# A nanobody against a Pelagibius AhpD family protein

The target was the alkylhydroperoxidase AhpD family core domain-containing protein from Pelagibius.

Target sequence: MAWIERGLLNRLYRQNPEQFGWLRDAAAASPGVFWKLTLFAPLAGHRRAAPRALINMARIGALRAQDCGACLQIAVDYAVKEGTVRDHVRAALQAPDALPPQERMVLYYAQAVAGNRPEFVERVETVRRELGEAVLAELAFAVATTSLFPLAKRGLGVAAACDLERIAV

Starting nanobody, numbered sequentially along the chain: QVQLVESGGGLVQAGGSLRLSCAASGSTISTYPMGWYRQAPGKQRDFLAVIFTDGGTLYADSVKGRFTISRDNAKNTAYLQMNSLKVEDTAVYYCAAISQRTGDPKYWGQGTQVTVSS

Computed backbone of the complex, before any changes:
């Protein structure tokens, strides 16, 4: 393992050991996997047409469906940092029915897609109709890329169930 | 495991006020976000208000400023204060205890009728 990779991992691990400890173990086992996961993160941030609030709702919805508490905490913190109203983040976690219509639509779409729920076909069509193809493509990308990390954690046997009560807003 | 019973519904003139109560039994509601919904004849059930476990609240635009949700964890009861009632507020009102795991209402009351006359 290169000295630079080790230094970066130690800094991330000390700040957020529960969220990044698995990445340190992955780097020790396979530096190539570590670098690909690390380099993928900037690509996963693509957003041109979709509002930031909707992208963040899609990420939260996907992570709720993937049952990954540590991943979900990161997404919640990032949504708040990007200006999503805290009460909307609380609603996304505790009472999605309370969300404004577009945020609610996107949250349920993302849950359905990430969880492969039967209603995803209808929810995709609703998003396409209301927000257009460009926004739909970006939301689908956000759902898929956000899901990469909980899937990788599950595949490595280090995933922990999400306890929504422990998510700080 | 949680049973919810609404009360306080009835007939009221437009412009009037009404306070709905949602008494819970079987388990404490302190760990549940509590919501109020309503269903007018021939319409789907609409969200009205939620009170989160930390006391924060959100309201549907149609009732914001007129309705106030609250809770009393010691009495295991949630409330909906409805002011400036309109004829279009006529509906069956339901309370719900919301699952923090799924974000969906898990337990529903049987509903209480509110009728607003002109």
């Amino acid at each position: 393992m290169a000295w630079i990779e080790r230094g970066l991992l130690n800094r991330l691990y000390r700040q957020n050991p529960e969220q990044f400890g698995w990445l340190r173990d992955a780097a020790a086992a396979s530096p190539g996997v570590f670098w690909k996961l690390t380099l993928f993160a900037p690509l996963a941030g693509h957003r041109r047409a979709a509002p930031r609030a909707l992208i963040n709702m899609a990420r939260i919805g996907a992570l709720r469906a993937q049952d990954c508490g540590a991943c979900l905490q990161i997404a919640v913190d990032y949504a708040v940092k990007e200006g999503t109203v805290r009460d909307h983040v609380r609603a996304a976690l505790q009472a999605p029915d309370a969300l404004p219509p577009q945020e609610r639509m996107v949250l349920y779409y993302a849950q359905a897609v990430a969880g492969n729920r039967p209603e995803f076909v209808e929810r995709v069509e609703t998003v396409r109709r209301e927000l257009g193809e460009a926004v739909l493509a970006e939301l689908a990308f956000a759902v898929a890329t956000t899901s990469l990390f909980p899937l990788a954690k599950r595949g490595l046997g280090v995933a922990a169930a999400c306890d929504l009560e422990r998510i700080a807003v | 495991q949680v049973q919810l019973v609404e009360s306080g519904g009835g007939l009221v003139q437009a412009g009037g006020s009404l306070r709905l109560s949602c008494a819970a039994s079987g388990s404490t509601i302190s760990t549940y976000p509590m919501g109020w919904y309503r269903q007018a004849p021939g319409k789907q059930r609409d969200f009205l208000a939620v009170i989160f476990t930390d006391g924060g609240t959100l309201y549907a635009d149609s009732v914001k400023g007129r309705f106030t949700i609250s809770r009393d964890n010691a009495k295991n009861t949630a409330y909906l204060q409805m002011n400036s009632l309109k004829v279009e507020d006529t509906a069956v009102y339901y309370c719900a205890a919301i699952s923090q795991r799924t974000g969906d209402p898990k337990y529903w009351g049987q509903g209480t009728q509110v009728t607003v006359s002109s």

All structures and binding outcomes here are predictions, with no experimental measurements behind them.

## CDR2 and its neighbors

Trial 1 made L58F in the binder's CDR2, where leucine rested against target A98. The variant was predicted to bind worse than the starting design, which remained the template, the best design so far. It could not be placed reliably on the target; perhaps a rigid ring fitted less easily than leucine.

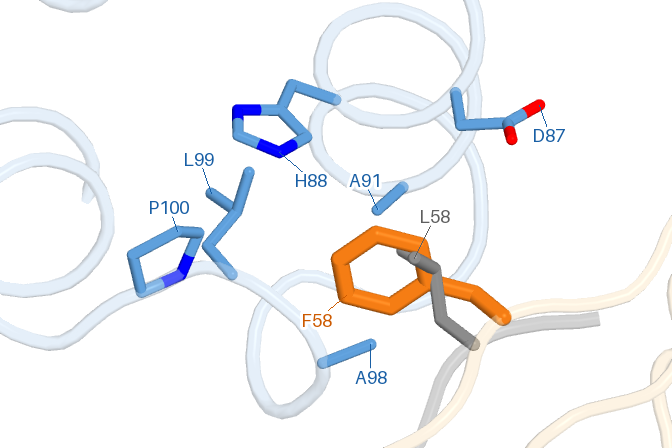
L58F, with the old side chain gray, the new one orange, and target residues including D87, H88 and A98 blue. Dashes in these pictures mark polar contacts in a single prediction; the description keeps to bonds found in a majority of the models.

Trial 2 tested F52Y/S99A. Binder F52 lay against target R90, A91 and Q94, while S99 in CDR3 grazed that same Q94. The pair came out behind in the prediction, without a dependable pose. A partly buried tyrosine hydroxyl could have been costly, but the two effects were not separated.

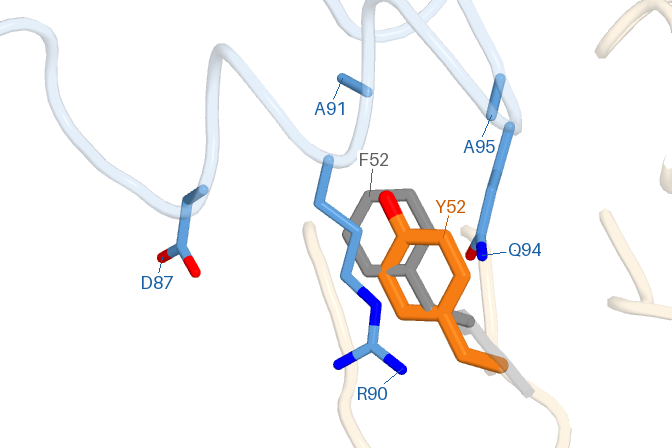
F52Y beside target R90, A91 and Q94.

In trial 3, F52Q alone replaced the ring covering those three target residues. It was computed to be strongly unfavorable, and no convincing complex emerged. The target's alanine methyl and the aliphatic stems of its arginine and glutamine probably offered a nonpolar surface that a flexible amide covered poorly.

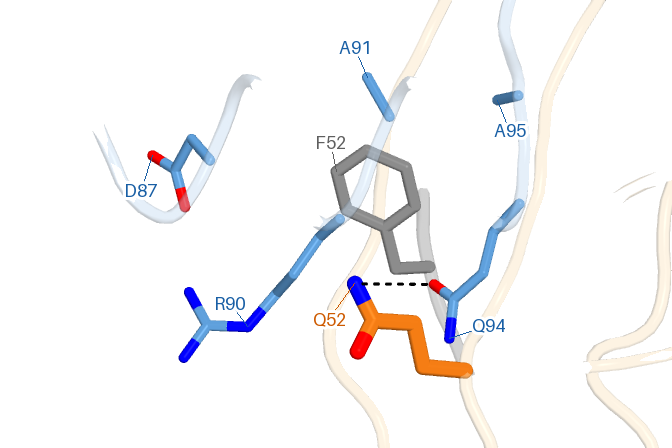
F52Q beside target R90, A91 and Q94.

Trial 4, T57I, changed a CDR2 threonine that only brushed target D87. Predicted binding was essentially unchanged, and the template kept threonine. Isoleucine stayed just as peripheral, and added packing of binder D54 against target R90 brought no evident benefit.

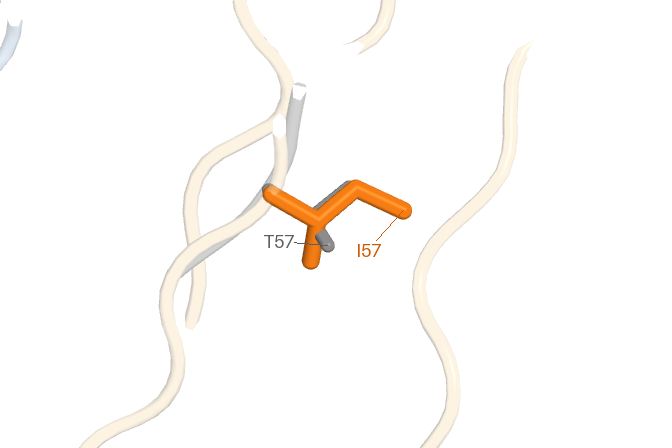
T57I, with no target residue close enough to draw.

Trial 5, F52N/G103K, replaced the same CDR2 ring along with a CDR3 glycine lying loosely against target R64 and L93 through P96. The calculation heavily disfavored it and gave no trustworthy pose. Given F52Q, losing the ring may have been enough, so the lysine's effect remained unknown.

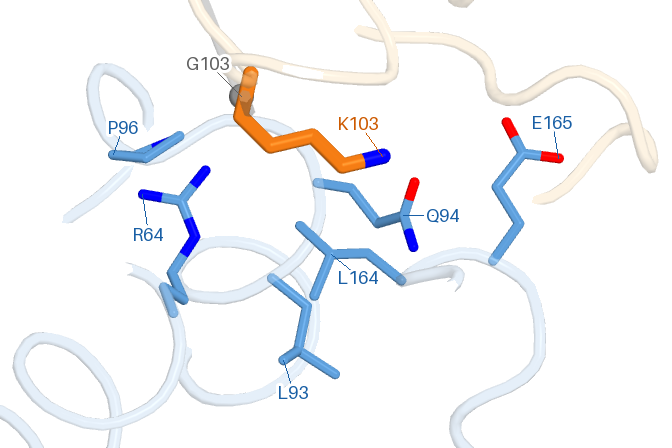
G103K among target R64, L93, Q94 and P96.

## CDR1

Trial 6 introduced T31L at a binder position with no steady target contact. The prediction was about level with the template, and the substitution was not kept. Leucine found no lasting partner either, presumably leaving its hydrophobic surface unused.

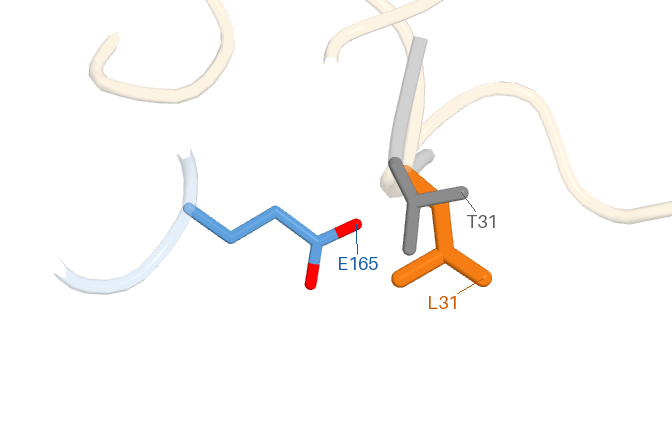
T31L with target E165.

Trial 7, P33R, replaced a binder proline seated against target Q94. This variant was predicted to bind far more weakly, and its placement was uncertain. A long, charged side chain probably could not settle where the compact ring had, particularly with the like charge of target R90 nearby.

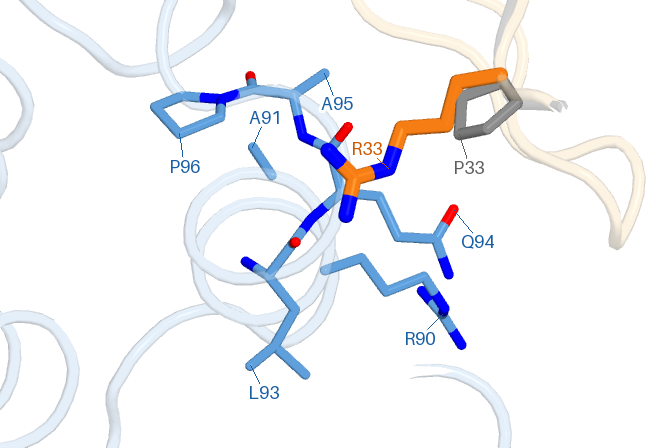
P33R laid onto the earlier design's pose, near target R90, Q94 and A95.

## The charged contacts and CDR3

Trial 8 combined D54E/Q100R. Binder D54 formed a salt bridge with target R90, and binder Q100 leaned on target E165. The pair was predicted to bind better and became the template. Binder E54 kept the bridge and added a hydrogen bond to target Q94, while binder R100 still lay against target E165, without a salt bridge. Binder F52 and L58 also gained contacts with target D87 and H88, respectively. Glutamate's longer reach and arginine's charge near an acid were both plausible contributors, though neither was tested alone.

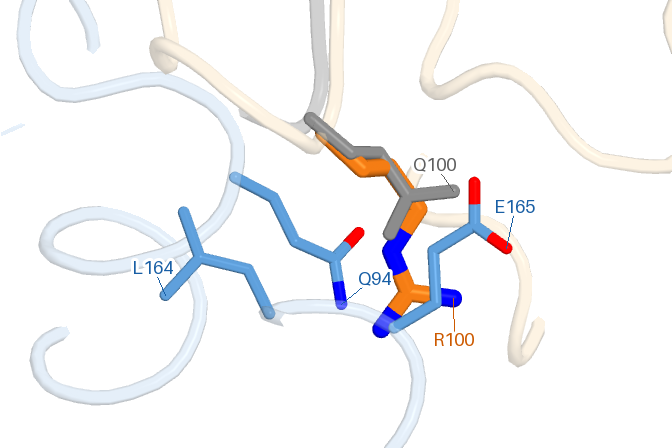
Q100R with target Q94, L164 and E165.

Trial 9 made G103N, giving a side chain to the binder glycine that skimmed target R64 and L93 through P96. It came out ahead in the prediction and was carried forward. The asparagine nestled against target R64 and P96 and hydrogen-bonded to target Q111 and the A92 backbone. Binder R100 picked up target L164 and a backbone hydrogen bond to target R64, while binder T102 lost its own bond to that arginine and the recent F52 and L58 contacts lapsed. A small amide, able to donate and accept hydrogen bonds, apparently satisfied polar groups that glycine could not reach.

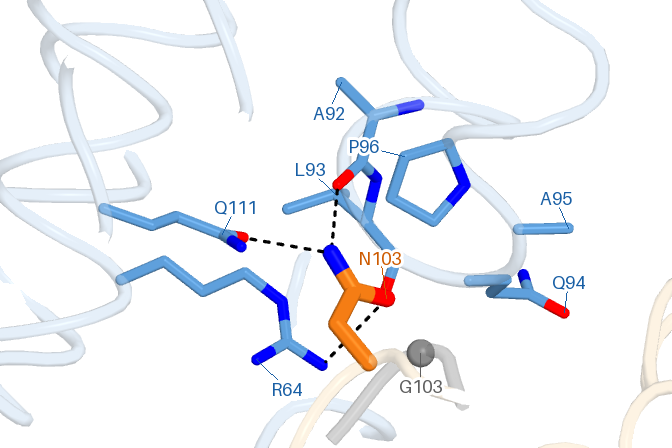
G103N among target R64, A92, P96 and Q111.

Trial 10 tested L58Y/N103L/K106Y. Binder L58 touched target D87 and A98, binder N103 held its new polar network, and binder K106 had no consistent partner. The set was predicted to bind much worse. The tyrosines at 58 and 106 hydrogen-bonded to target H88 and D97, respectively, but L103 merely grazed target R117. The bonds from binder Y37 to target D97 and from binder R100 to target R64 also disappeared. The new hydrogen bonds seemingly could not repay those losses.

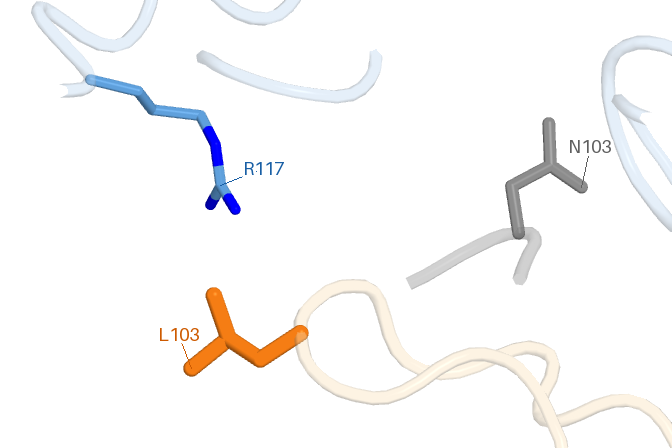
N103L near target R117, with the old binder laid onto the new pose.

In trial 11, I98V/P105G trimmed both ends of CDR3, where I98 pressed on target A95 and P105 lightly met target D97. The calculation strongly disfavored the pair. The binder shifted, leaving V98 scarcely reaching target Q94 and G105 without a partner. Despite some gains, including a salt bridge from binder K106 to target D97, binder V50 lost target A95, and binder F52 and T53 lost target Q94. Less bulk and a looser backbone may both have unsettled the loop.

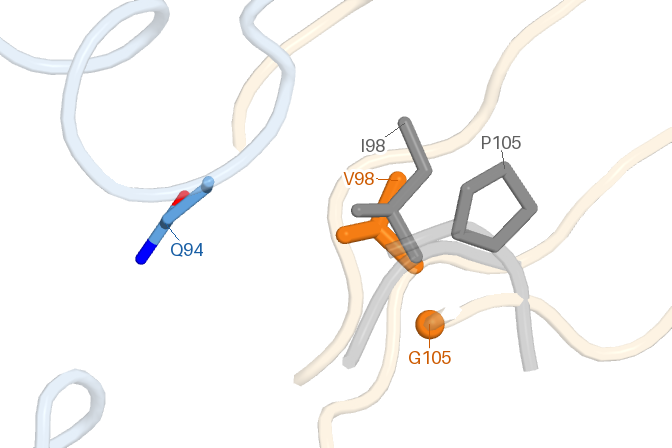
I98V/P105G near target Q94, with the old binder laid onto the new pose.

## The loops around target Q94 and R64

Trial 12 changed all three binder loops with P33V/T53H/N103Y. P33 sat against target Q94, T53 made a backbone hydrogen bond to it, and N103 bonded to target A92 and Q111. The variant came out far behind in the prediction. Valine preserved the packing, but histidine lost touch with the target, and tyrosine rested on target R64 without asparagine's hydrogen bonds. Binder E54 and R100 each lost a hydrogen bond too. This erosion of polar contacts was the likely cost, though no single substitution could be blamed.

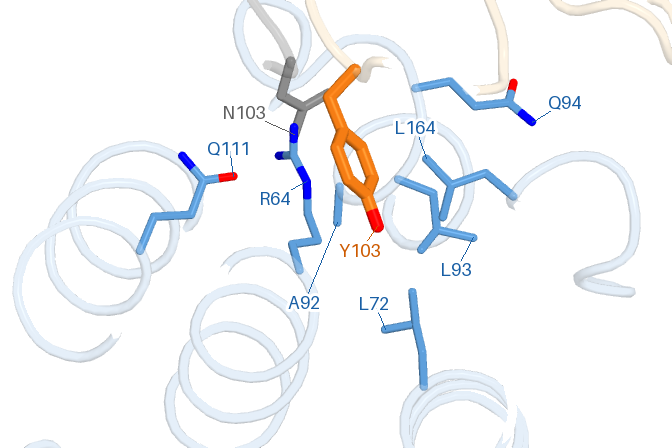
N103Y among target R64, A92 and Q111.

Trial 13 paired T31R/F52G. Binder T31 now just reached target E165, and binder F52 still covered target R90, A91 and Q94. Binding was predicted to be much weaker, with no well-defined pose. Any attraction between the new arginine and target E165 apparently failed to offset removing the ring.

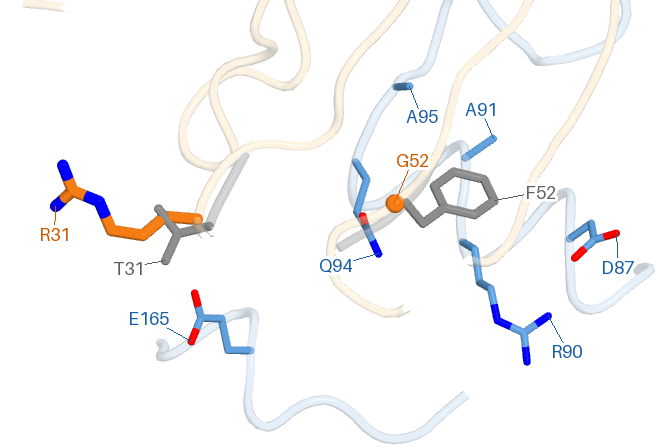
T31R/F52G laid onto the earlier design's pose, with target R90, A91, Q94 and E165.

Trial 14, P33Q/I98L, altered the binder residues resting on target Q94 and A95, respectively. It was computed to be highly unfavorable. Without a reliable complex, the contacts offered no explanation, although P33R had already suggested that the proline was hard to replace.

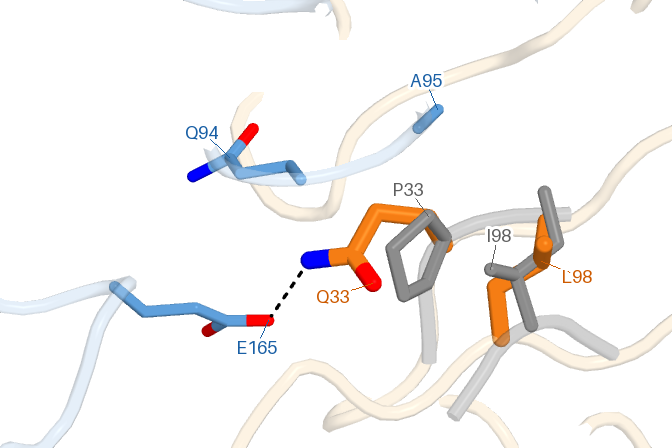
P33Q/I98L beside target Q94 and A95.

Trial 15 made T102Q alone, at a CDR3 residue in glancing contact with target R64 and R117. The variant was predicted to bind far worse. Glutamine still brushed target R64, and so small a change in contacts did not explain the penalty.

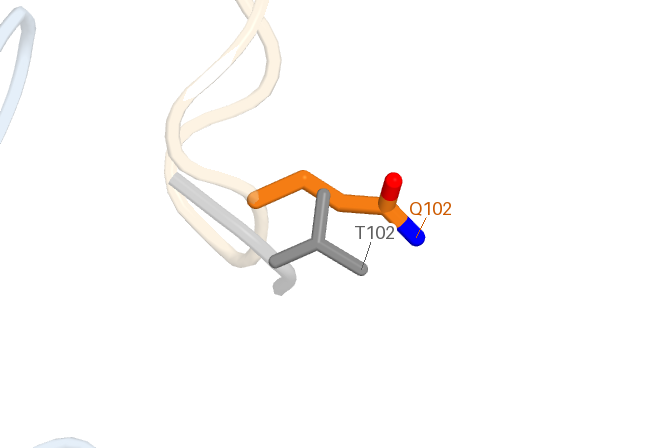
T102Q, with no target residue near enough to draw.

Trial 16, P33L/I98P, again replaced the binder's contacts with target Q94 and A95. It fell far behind the template in the prediction. In a shifted pose, L33 touched both target residues and P98 touched only the glutamine. Binder R100 gained a salt bridge to target E165, but binder F52, T53 and E54 all lost target Q94. A bulkier residue at 33 or a constrained backbone at 98 may have displaced CDR2.

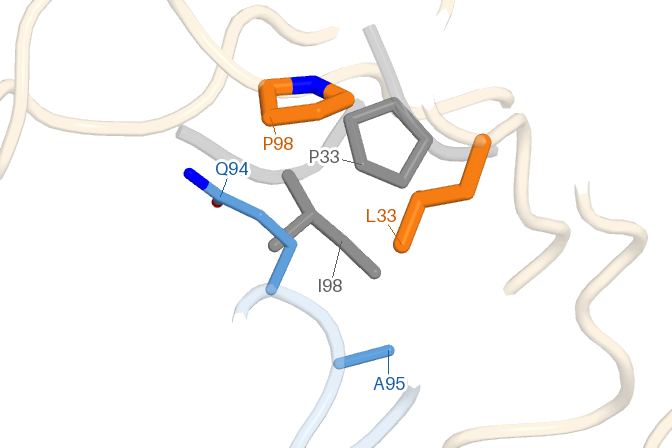
P33L/I98P beside target Q94 and A95.

Trial 17 combined I98F/S99G/T102Q in CDR3. I98 lay on target A95, S99 had no stable contact, and T102 skimmed target R64 and R117. The set was predicted to bind more tightly and became the template. The pose shifted, with binder F98 spanning target Q94 and A95, binder G99 making a backbone hydrogen bond to target Q94, and binder Q102 pairing backbone to backbone with target L93. CDR2 gave up contacts with target Q94 and A95 and gained packing on target D87, H88 and R90. Since T102Q alone had been strongly disfavored, context evidently mattered: the larger ring and flexible glycine may together have let the loop lie differently.

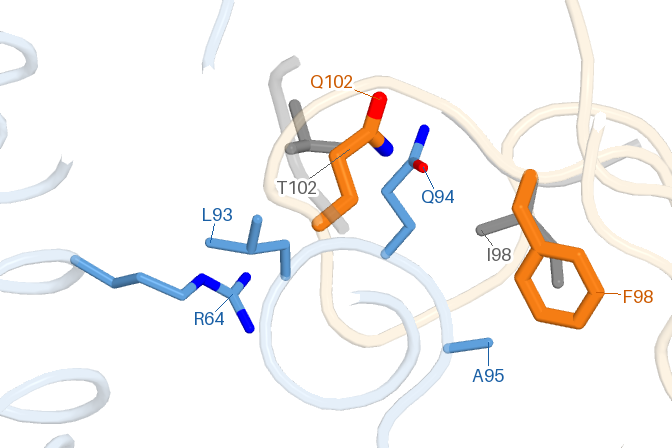
I98F/T102Q with target R64, L93, Q94 and A95, the old binder laid onto the new pose.

## The interface as a whole

The trial 17 design was the best overall, carrying D54E/I98F/S99G/Q100R/T102Q/G103N. It was predicted to bind far better than the starting nanobody, with a confidently modelled interface.

Final sequence: QVQLVESGGGLVQAGGSLRLSCAASGSTISTYPMGWYRQAPGKQRDFLAVIFTEGGTLYADSVKGRFTISRDNAKNTAYLQMNSLKVEDTAVYYCAAFGRRQNDPKYWGQGTQVTVSS

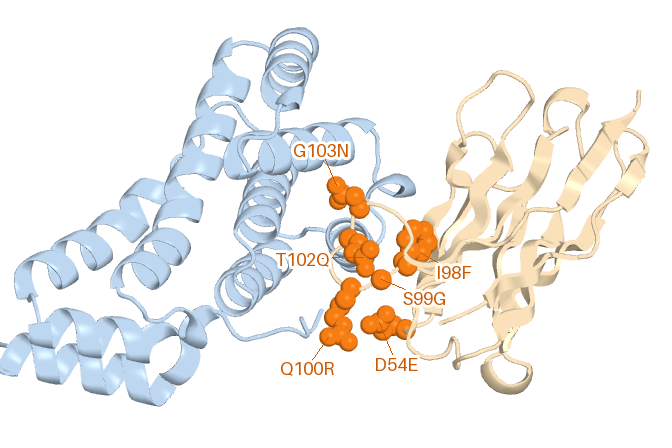
The final complex, with the target pale blue, the binder pale orange and side chains that differ from the start as orange spheres.

The predictions favored nonpolar cover along target D87 through A98, supplied by a compact proline at binder position 33, phenylalanine at 52, leucine at 58 and, alongside G99 and Q102, phenylalanine at 98. The framework aromatics Y37 and F47, never varied, met target D97. Complementary charges flanked this patch, with binder E54 on target R90 and binder R100 on target E165, although R100 also lay close to the like charge of target R166.

In CDR3, the calculation favored a small polar amide at 103, finally bonded to target R64 and Q111, and a loop able to make backbone hydrogen bonds with target L93 and Q94. The unchanged binder R101 joined that network and reached target L72, L164 and E165.

The clearest things to avoid, by these predictions, were removing the binder's ring at 52, putting arginine at 33 or phenylalanine at 58, and making T102Q alone. Other replacements of P33, large residues at 103, and valine, leucine or proline at 98 were also disfavored, but were tested only in combinations. Added hydrophobicity at the peripheral binder positions 31 and 57 brought no predicted gain.